# Reading the interface between a nanobody and a VOC domain protein

The starting design was a nanobody that sat across several loops of a VOC domain-containing protein from Actinomycetes, with its CDR3 reaching as far as the target's strands. All structures and binding effects described here were predicted by computation, and none was measured.

Target sequence: MTVHARLTTITIDCAAPKVLAQFYRDLTGWEITHSDADSAGVGDGPIQLAFQRIDGYESLRWPEDRAHAHLDLAVADVDAATERLLSLGATKPPFQPGQEEWTVLLDPEGHPFCIAKA

Starting nanobody sequence: QVQLQESGGGLVQPGGSLRLSCAASGFTFSSSIMSWVRQAPGEGREWVSSINSDSRKTYYADSVKGRFTIARDNVKNTLYLLMDSLKSDDTAVYYCARFDKGWLQMLSWGQGTQVTVSS

Backbone model:
Amino acid sequence: MTVHARLTTITIDCAAPKVLAQFYRDLTGWEITHSDADSAGVGDGPIQLAFQRIDGYESLRWPEDRAHAHLDLAVADVDAATERLLSLGATKPPFQPGQEEWTVLLDPEGHPFCIAKA
Amino acid sequence: QVQLQESGGGLVQPGGSLRLSCAASGFTFSSSIMSWVRQAPGEGREWVSSINSDSRKTYYADSVKGRFTIARDNVKNTLYLLMDSLKSDDTAVYYCARFDKGWLQMLSWGQGTQVTVSS
Repeated sequence: MTVHARLTTITIDCAAPKVLAQFYRDLTGWEITHSDADSAGVGDGPIQLAFQRIDGYESLRWPEDRAHAHLDLAVADVDAATERLLSLGATKPPFQPGQEEWTVLLDPEGHPFCIAKA
Repeated sequence: QVQLQESGGGLVQPGGSLRLSCAASGFTFSSSIMSWVRQAPGEGREWVSSINSDSRKTYYADSVKGRFTIARDNVKNTLYLLMDSLKSDDTAVYYCARFDKGWLQMLSWGQGTQVTVSS
């Protein structure tokens, strides 16, 4: 028998929740669901990305360090989205294993995520 | 079991050259993205270079671009790093690693080979 759980929130540990919430708001077009010094989030109604402050949080370095999970997002135009995201504080690592299929970027705290054409 | 075994390290003078090799087994080498990562004493790991499965794309850290060349032989299941114009800052243990696109991370590592650049 299936448990029938419903995904409501993905929580990402970070140093600066408000900074990440603003970044992902600008990336997704979702609305800020809450915002304070210890926690912030963006959501589209059913799903929320939440950012939880961890004292002493240290960003991982990609691809040197293990990442346990990452976001995959679809965009209309990968090159245009990349340029915009760089201006918003993302970085584009030189190692691009997705080649023509997808691009890996790092958010302002170094979390890897991927974008691909919808 | 996945096995990666590096060799070819040694002591060289600044400006010298070395070729590192990594013998691979226990996975489909010809379908895998392969990488070199190095670690200097007292420092974290530093990604050096990667090569896609068919050798058509290669990637280099800025610190080694123009001096190092990554290559592979899918018949012999062997990864190479050709290092030219070596500097003291290149002194490190060099690891061969298998990168997985689905996990977006290195999944398997070798034991490493020491490269020492000194006069």

Numbering runs sequentially along each chain and follows no antibody scheme. The binder gathered Ile33, Trp47, Ser50, Tyr59 and Phe99 around target Phe95, while Ile33, Phe99 and Lys101 met target Pro97. Its framework took part directly, with Arg45 and Trp47 making backbone hydrogen bonds to target Arg61 and Glu64, respectively. In CDR3, Leu104 lay in a pocket formed by target Trp62, His70, Trp102, Pro112 and Cys114. Next along the binder chain, Gln105 rested against target Arg66 and hydrogen-bonded to the Ala67 backbone, and Met106 covered target Pro63.

Each candidate carried substitutions in the binder and was compared with the baseline, the best design up to that point.

## Candidate 1

With p.Tyr59Val/p.Leu104Tyr/p.Leu107Trp, computed binding went down sharply, and the starting design remained the baseline. The variant could not be placed reliably on the target, so only the old contacts offered clues. Tyr59 in CDR2 had lain against target Phe95 and Gln96 and hydrogen-bonded to the Gln96 backbone, which a valine side chain cannot do. Tyrosine may also have been too large for the Leu104 pocket, whereas Leu107 had no lasting contact to lose. The blame could not be assigned to any one substitution.

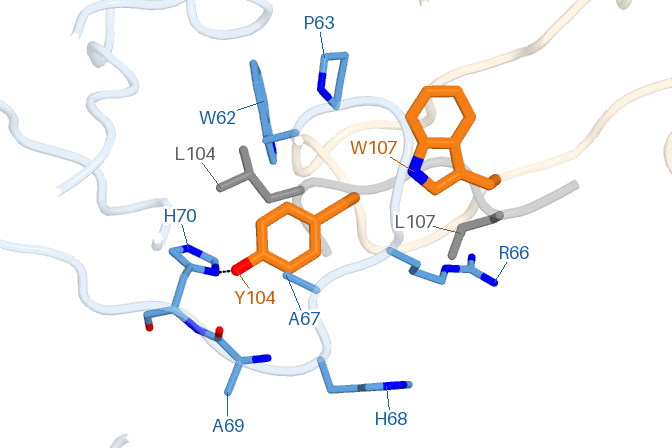
The p.Leu104Tyr/p.Leu107Trp substitutions, with old side chains in gray, new ones in orange, and target residues including Trp62, Arg66 and His70 in blue. Here and below, any dashes link polar atoms that lie close in one sampled model; the discussion ignores those that don't recur across predictions.

## Candidate 2

The CDR2 substitution p.Asn52Gln was predicted to be advantageous and entered the baseline. Asparagine had only grazed target Gln99. Glutamine settled against that residue and formed a hydrogen bond to the backbone of target Pro97. Both side chains end in an amide, so the extra methylene probably supplied the reach needed to put that group to use.

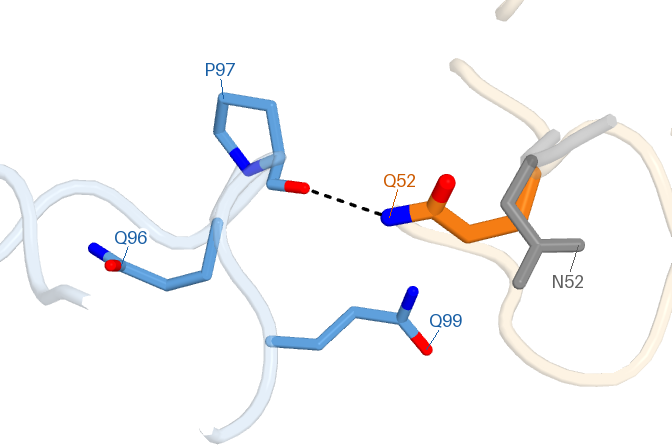
The p.Asn52Gln substitution beside target Gln96, Pro97 and Gln99.

## Candidate 3

The combination p.Ser50Ile/p.Gly102Asn/p.Met106Val underperformed badly in silico and was set aside. No trustworthy bound structure emerged. In the baseline, binder Ser50 sat against target Phe95, Gly102 brushed target His70, and Met106 lay on target Pro63. A branched isoleucine might have crowded Phe95, and valine might have fallen short of Pro63, but neither effect was tested alone.

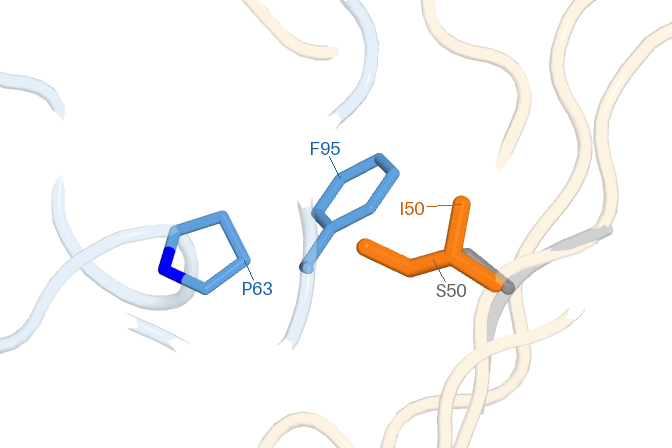
The p.Ser50Ile substitution, with the variant overlaid on the earlier design's pose, near target Pro63 and Phe95.

## Candidate 4

Predicted affinity fell steeply with p.Phe99Val, leaving the baseline unchanged. This CDR3 phenylalanine had spanned target Trp62, Phe95 and Pro97, joining separate loops through a single ring. With valine there, the model found no convincing way to seat the nanobody. Because the substitution came alone, it suggested that hydrophobicity was insufficient here without the ring's size and flat face.

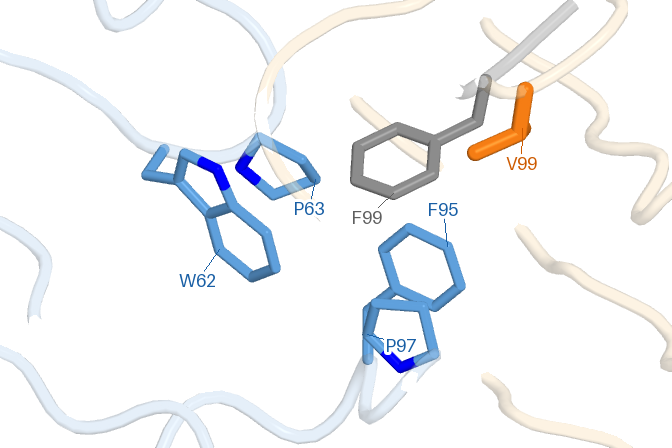
The p.Phe99Val substitution among target Trp62, Pro63, Phe95 and Pro97.

## Candidate 5

The p.Leu104Val variant was less likely to bind, by the model, and was not kept. Valine preserved the backbone hydrogen bond to target Trp62 and still touched Trp62, His70 and Trp102, but it no longer reached the strand residues Pro112 and Cys114. A new backbone hydrogen bond between binder Leu107 and target Arg66 did not make up the difference. The shorter side chain apparently left the pocket underfilled.

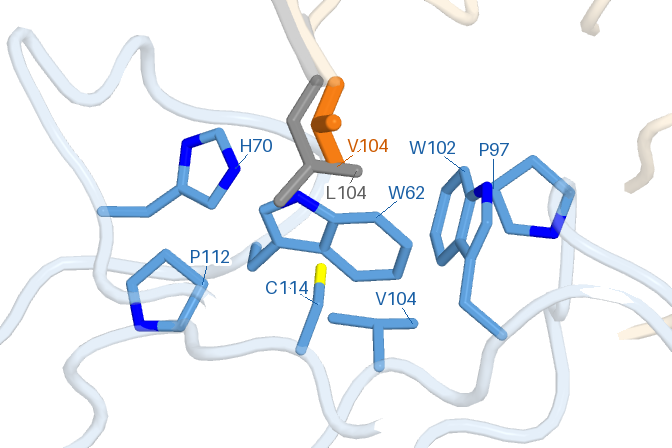
The p.Leu104Val substitution with target Trp62, His70, Trp102, Pro112 and Cys114.

## Candidate 6

Computed binding went up with p.Ser32Tyr/p.Gln105Ser, and both substitutions were carried forward. In the baseline, Gln105 leaned on target Arg66 but lacked the hydrogen bond to the Ala67 backbone seen at the start. Serine provided both the packing and the bond. Binder Leu107 also came to rest on Arg66, while Lys101 drew away from target Pro97.

A compact hydroxyl side chain may have let CDR3 fit this loop more closely. Position 32 in CDR1 made no persistent contact before or after, although an indirect contribution could not be excluded.

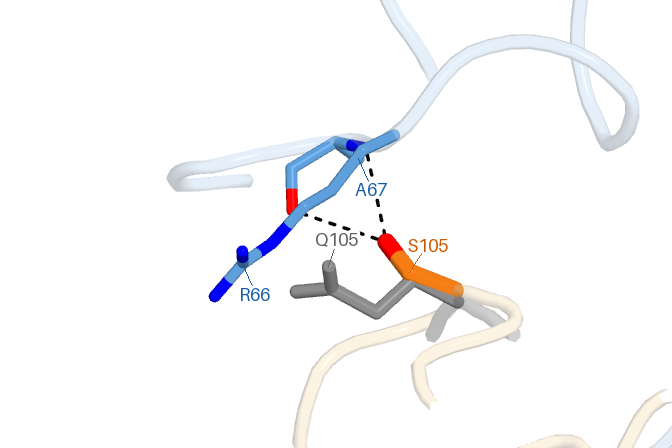
The p.Gln105Ser substitution next to target Arg66 and Ala67.

## Candidate 7

The pair p.Lys101His/p.Trp103Pro was predicted to be damaging, so the baseline stood. Binder Lys101 had by then come to lie against target Trp102, and histidine did the same. Position 103 stayed at the margin, exchanging faint contact with target Arg66 and Ala67 for faint contact with Ala67 and His70. The contacts did not explain the decline, though proline may have restricted the CDR3 backbone just ahead of Leu104.

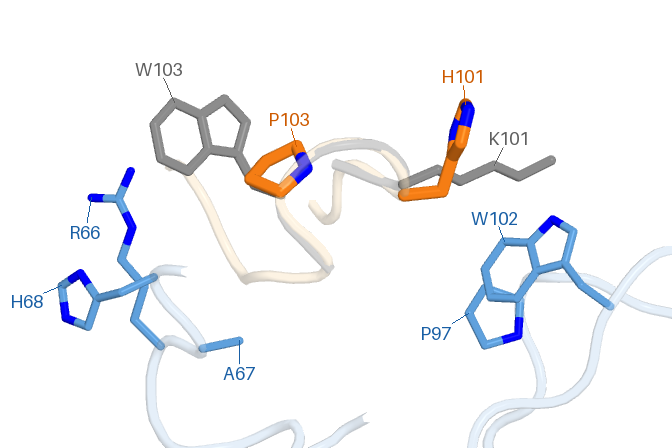
The p.Lys101His/p.Trp103Pro substitutions with target Arg66, Ala67, Pro97 and Trp102.

## Candidate 8

With p.Gly102Ala/p.Ser105Lys, predicted affinity fell, and neither substitution was retained. Alanine, like glycine, only skimmed target His70, and lysine kept serine's interactions with target Arg66 and Ala67. The differences lay elsewhere: binder Leu104 lost target Pro112 and Leu107 lost Arg66, although Lys101 regained target Pro97. A positive charge beside an arginine, or the loss of glycine's flexibility, could have shifted the loop.

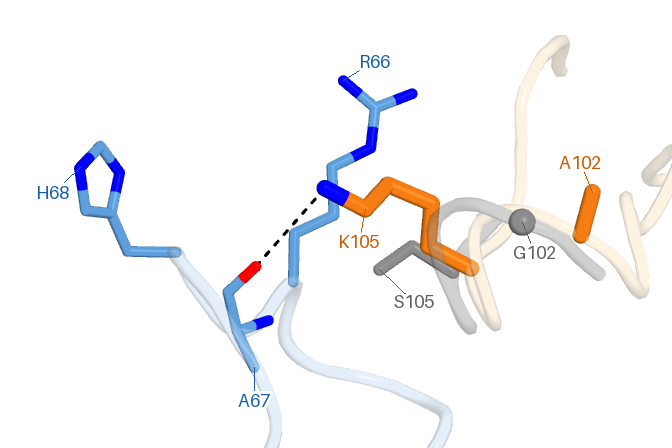
The p.Gly102Ala/p.Ser105Lys substitutions alongside target Arg66, Ala67 and His68.

## Candidate 9

The p.Trp103Arg/p.Leu104Val/p.Ser105Glu variant was far less likely to bind, by the model, and was dropped. Glu105 formed a salt bridge with target Arg66, but the hydrogen bond to Ala67 disappeared, as did binder Leu107's contact with Arg66. The new valine touched target Trp62, His70 and the target's own Val104, having given up Trp102, Pro112 and Cys114. Binder Arg103 remained peripheral. A complementary charge pair seemed unable to offset the poorer fit around it.

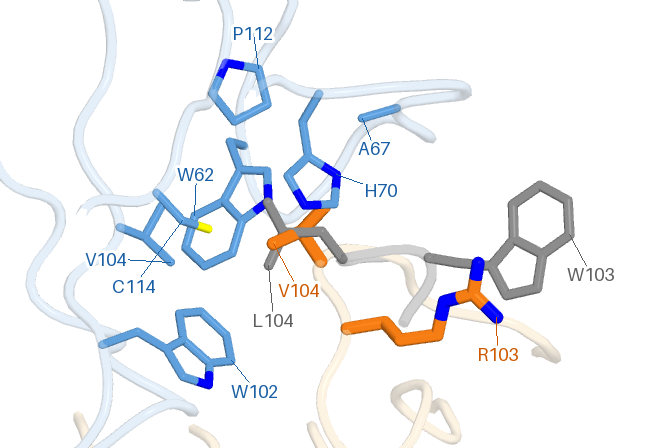
The p.Trp103Arg/p.Leu104Val substitutions with target Trp62, His70, Trp102, Val104 and Pro112.

## Candidate 10

The p.Gly102Lys/p.Trp103Asp/p.Leu104Ile variant outperformed the baseline in silico and replaced it. Isoleucine held the backbone hydrogen bond to target Trp62 and the packing against Trp62, His70, Trp102 and Pro112, while trading Cys114 for Ala67. Binder Lys102 and Asp103 made only glancing contact with target His70 and Ala67, respectively.

Isoleucine has leucine's volume with the branch moved closer to the backbone, which may have suited the pocket. The charged neighbours could also have influenced the loop's shape, so the gain belonged to the whole set.

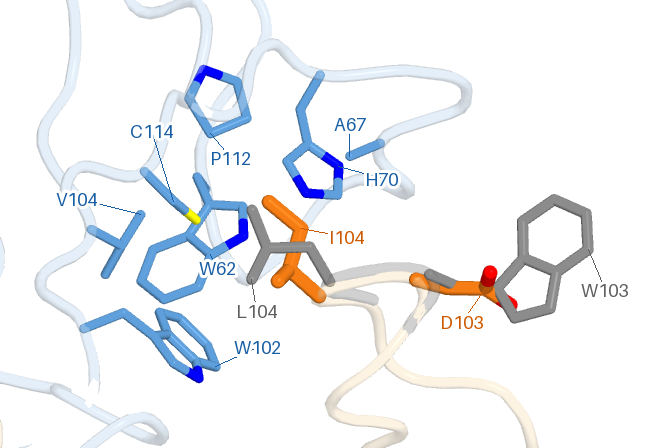
The p.Trp103Asp/p.Leu104Ile substitutions with target Trp62, Ala67, His70, Trp102, Pro112 and Cys114.

## Candidate 11

On its own, p.Phe99Glu was predicted to be severely damaging and was not adopted. The model gave no dependable arrangement of the complex. A carboxylate in the ring's place would have had to shed water among target Trp62, Phe95 and Pro97, none of which could balance its charge. That cost probably added to the loss of aromatic packing.

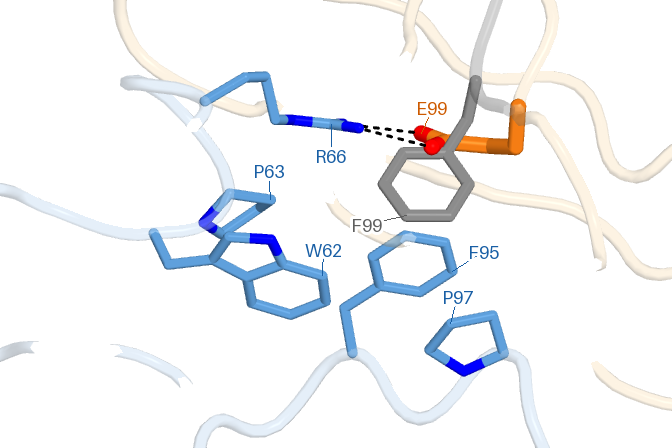
The p.Phe99Glu substitution with target Trp62, Arg66, Phe95 and Pro97.

## Candidate 12

Computed binding went down a long way with p.Phe99Met/p.Ser105Thr, and the baseline held. Methionine still reached target Phe95 but lost Trp62 and Pro97. Threonine reproduced serine's contacts with target Arg66 and Ala67. Nearby, binder Ile104 parted from Ala67, and Met106 gained a backbone hydrogen bond to Arg66. The broken bridge between target loops was the likelier cause, given the single substitutions at position 99, though threonine may have contributed.

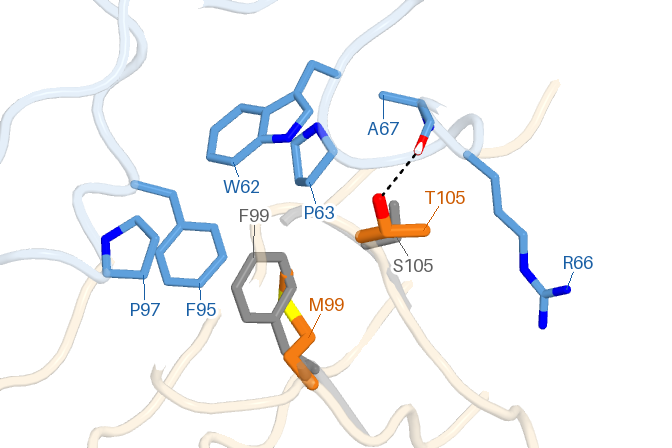
The p.Phe99Met/p.Ser105Thr substitutions near target Trp62, Arg66, Ala67, Phe95 and Pro97.

## Candidate 13

For p.Ser50Arg/p.Phe99Trp/p.Met106Val, predicted affinity fell heavily, and the candidate went no further. Its position on the target was too uncertain to interpret. Binder Ser50 and Phe99 had both adjoined target Phe95, so enlarging them together may have overfilled that space, while valine offered less reach toward target Pro63. Whether tryptophan alone could serve at position 99 remained open.

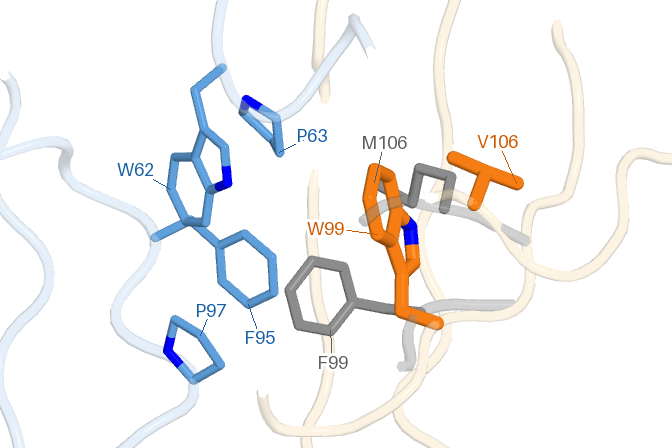
The p.Phe99Trp/p.Met106Val substitutions, superimposed on the earlier design's pose, with target Trp62, Pro63, Phe95 and Pro97.

## Candidate 14

The set p.Ser50Gly/p.Gln52Val/p.Ser105Gln greatly underperformed in silico and was discarded. Glycine left little contact with target Phe95. Valine still met target Gln99 but, lacking an amide, lost the hydrogen bond to Pro97. Binder Gln105 bonded to the target Ala67 backbone without resting on Arg66, and Ile104 slipped away from Ala67. Several modest losses across CDR2 and CDR3 plausibly added up.

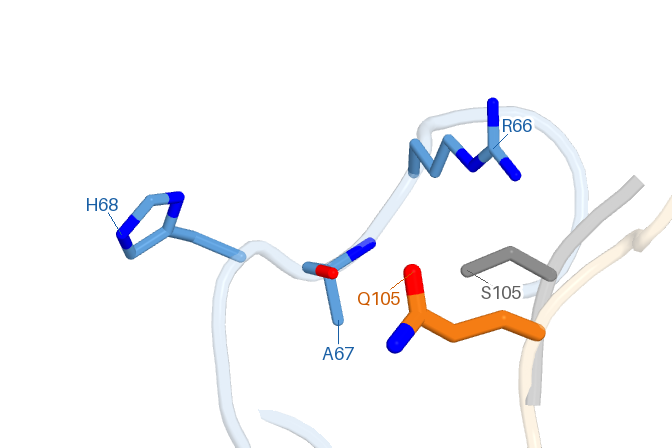
The p.Ser105Gln substitution beside target Arg66, Ala67 and His68.

## Candidate 15

With p.Ser50Tyr/p.Arg56Lys, the nanobody was much less likely to bind, by the model, and the baseline stayed in place. No well-defined complex was obtained. Arg56 in CDR2 had made no regular contact with the target, and lysine conserved its charge. Suspicion therefore fell mainly on the tyrosine, whose ring probably lacked room where serine had fitted against target Phe95.

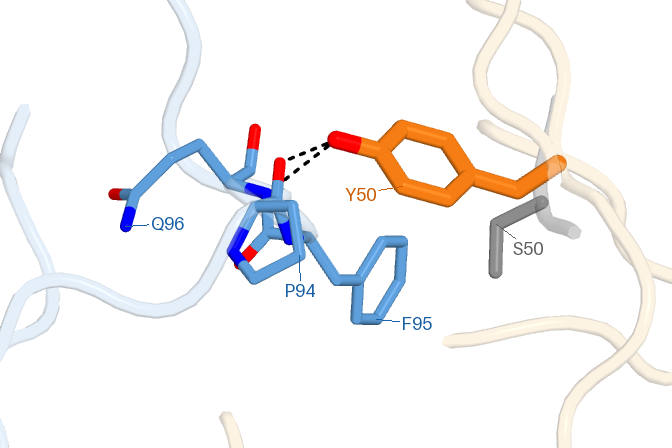
The p.Ser50Tyr substitution by target Pro94, Phe95 and Gln96.

## Candidate 16

Together, p.Phe99Leu/p.Ile104Thr were predicted to be strongly damaging and were not taken forward. Leucine, like methionine before it, contacted target Phe95 but neither Trp62 nor Pro97. Threonine retained the backbone hydrogen bond to target Trp62 and the packing with Trp62 and Trp102, but lost Ala67, His70 and Pro112. Both hydrophobic anchors appeared weakened, and their shares of the loss could not be separated.

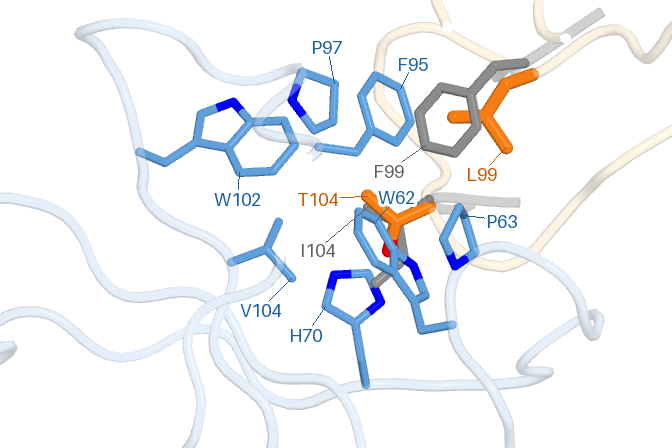
The p.Phe99Leu/p.Ile104Thr substitutions with target Trp62, His70, Phe95, Pro97 and Trp102.

## The resulting design

Candidate 10 was the best overall, with predicted binding far better than that of the starting design. It carried p.Ser32Tyr/p.Asn52Gln/p.Gly102Lys/p.Trp103Asp/p.Leu104Ile/p.Gln105Ser, and its interface was modelled with confidence.

Final nanobody sequence: QVQLQESGGGLVQPGGSLRLSCAASGFTFSSYIMSWVRQAPGEGREWVSSIQSDSRKTYYADSVKGRFTIARDNVKNTLYLLMDSLKSDDTAVYYCARFDKKDISMLSWGQGTQVTVSS

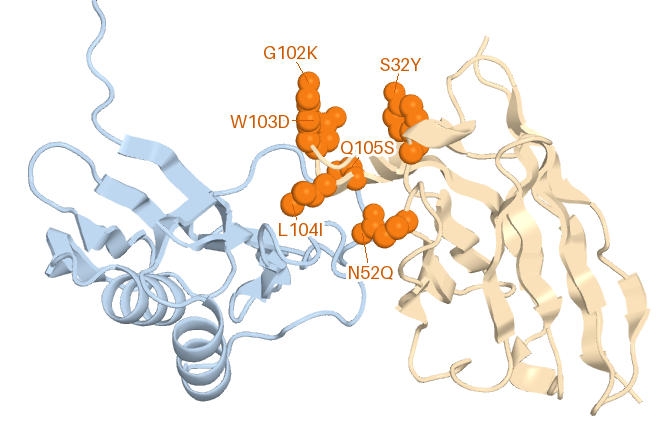
The whole final complex, with the target in pale blue, the binder in pale orange, and side chains that differ from the start as orange spheres.

## What this target wanted from a binder

The predictions favored hydrophobic anchors of a particular size in CDR3: phenylalanine at 99 to span target Trp62, Phe95 and Pro97, and isoleucine or leucine at 104 to fill the pocket as far as target Pro112. Around them, they favored polar side chains able to reach the target backbone, with glutamine at 52 for Pro97 and serine at 105 for Ala67. Serine at 50 appeared well matched to the space beside target Phe95, although it was only ever replaced alongside other residues.

Binder Ile33, Arg45, Trp47, Tyr59, Lys101 and Met106 completed the final interface, but none was tested in isolation. Positions 102 and 103 lay at the edge and accepted charged residues in the best design.

The predictions argued most clearly against a small or charged residue at 99 and a shorter side chain at 104. Combined substitutions also cautioned against methionine or leucine at 99, bulk or glycine at 50, proline at 103, charge at 105 and valine at 106. In these models, an added salt bridge or hydrogen bond did not rescue a design whose anchors had lost their fit.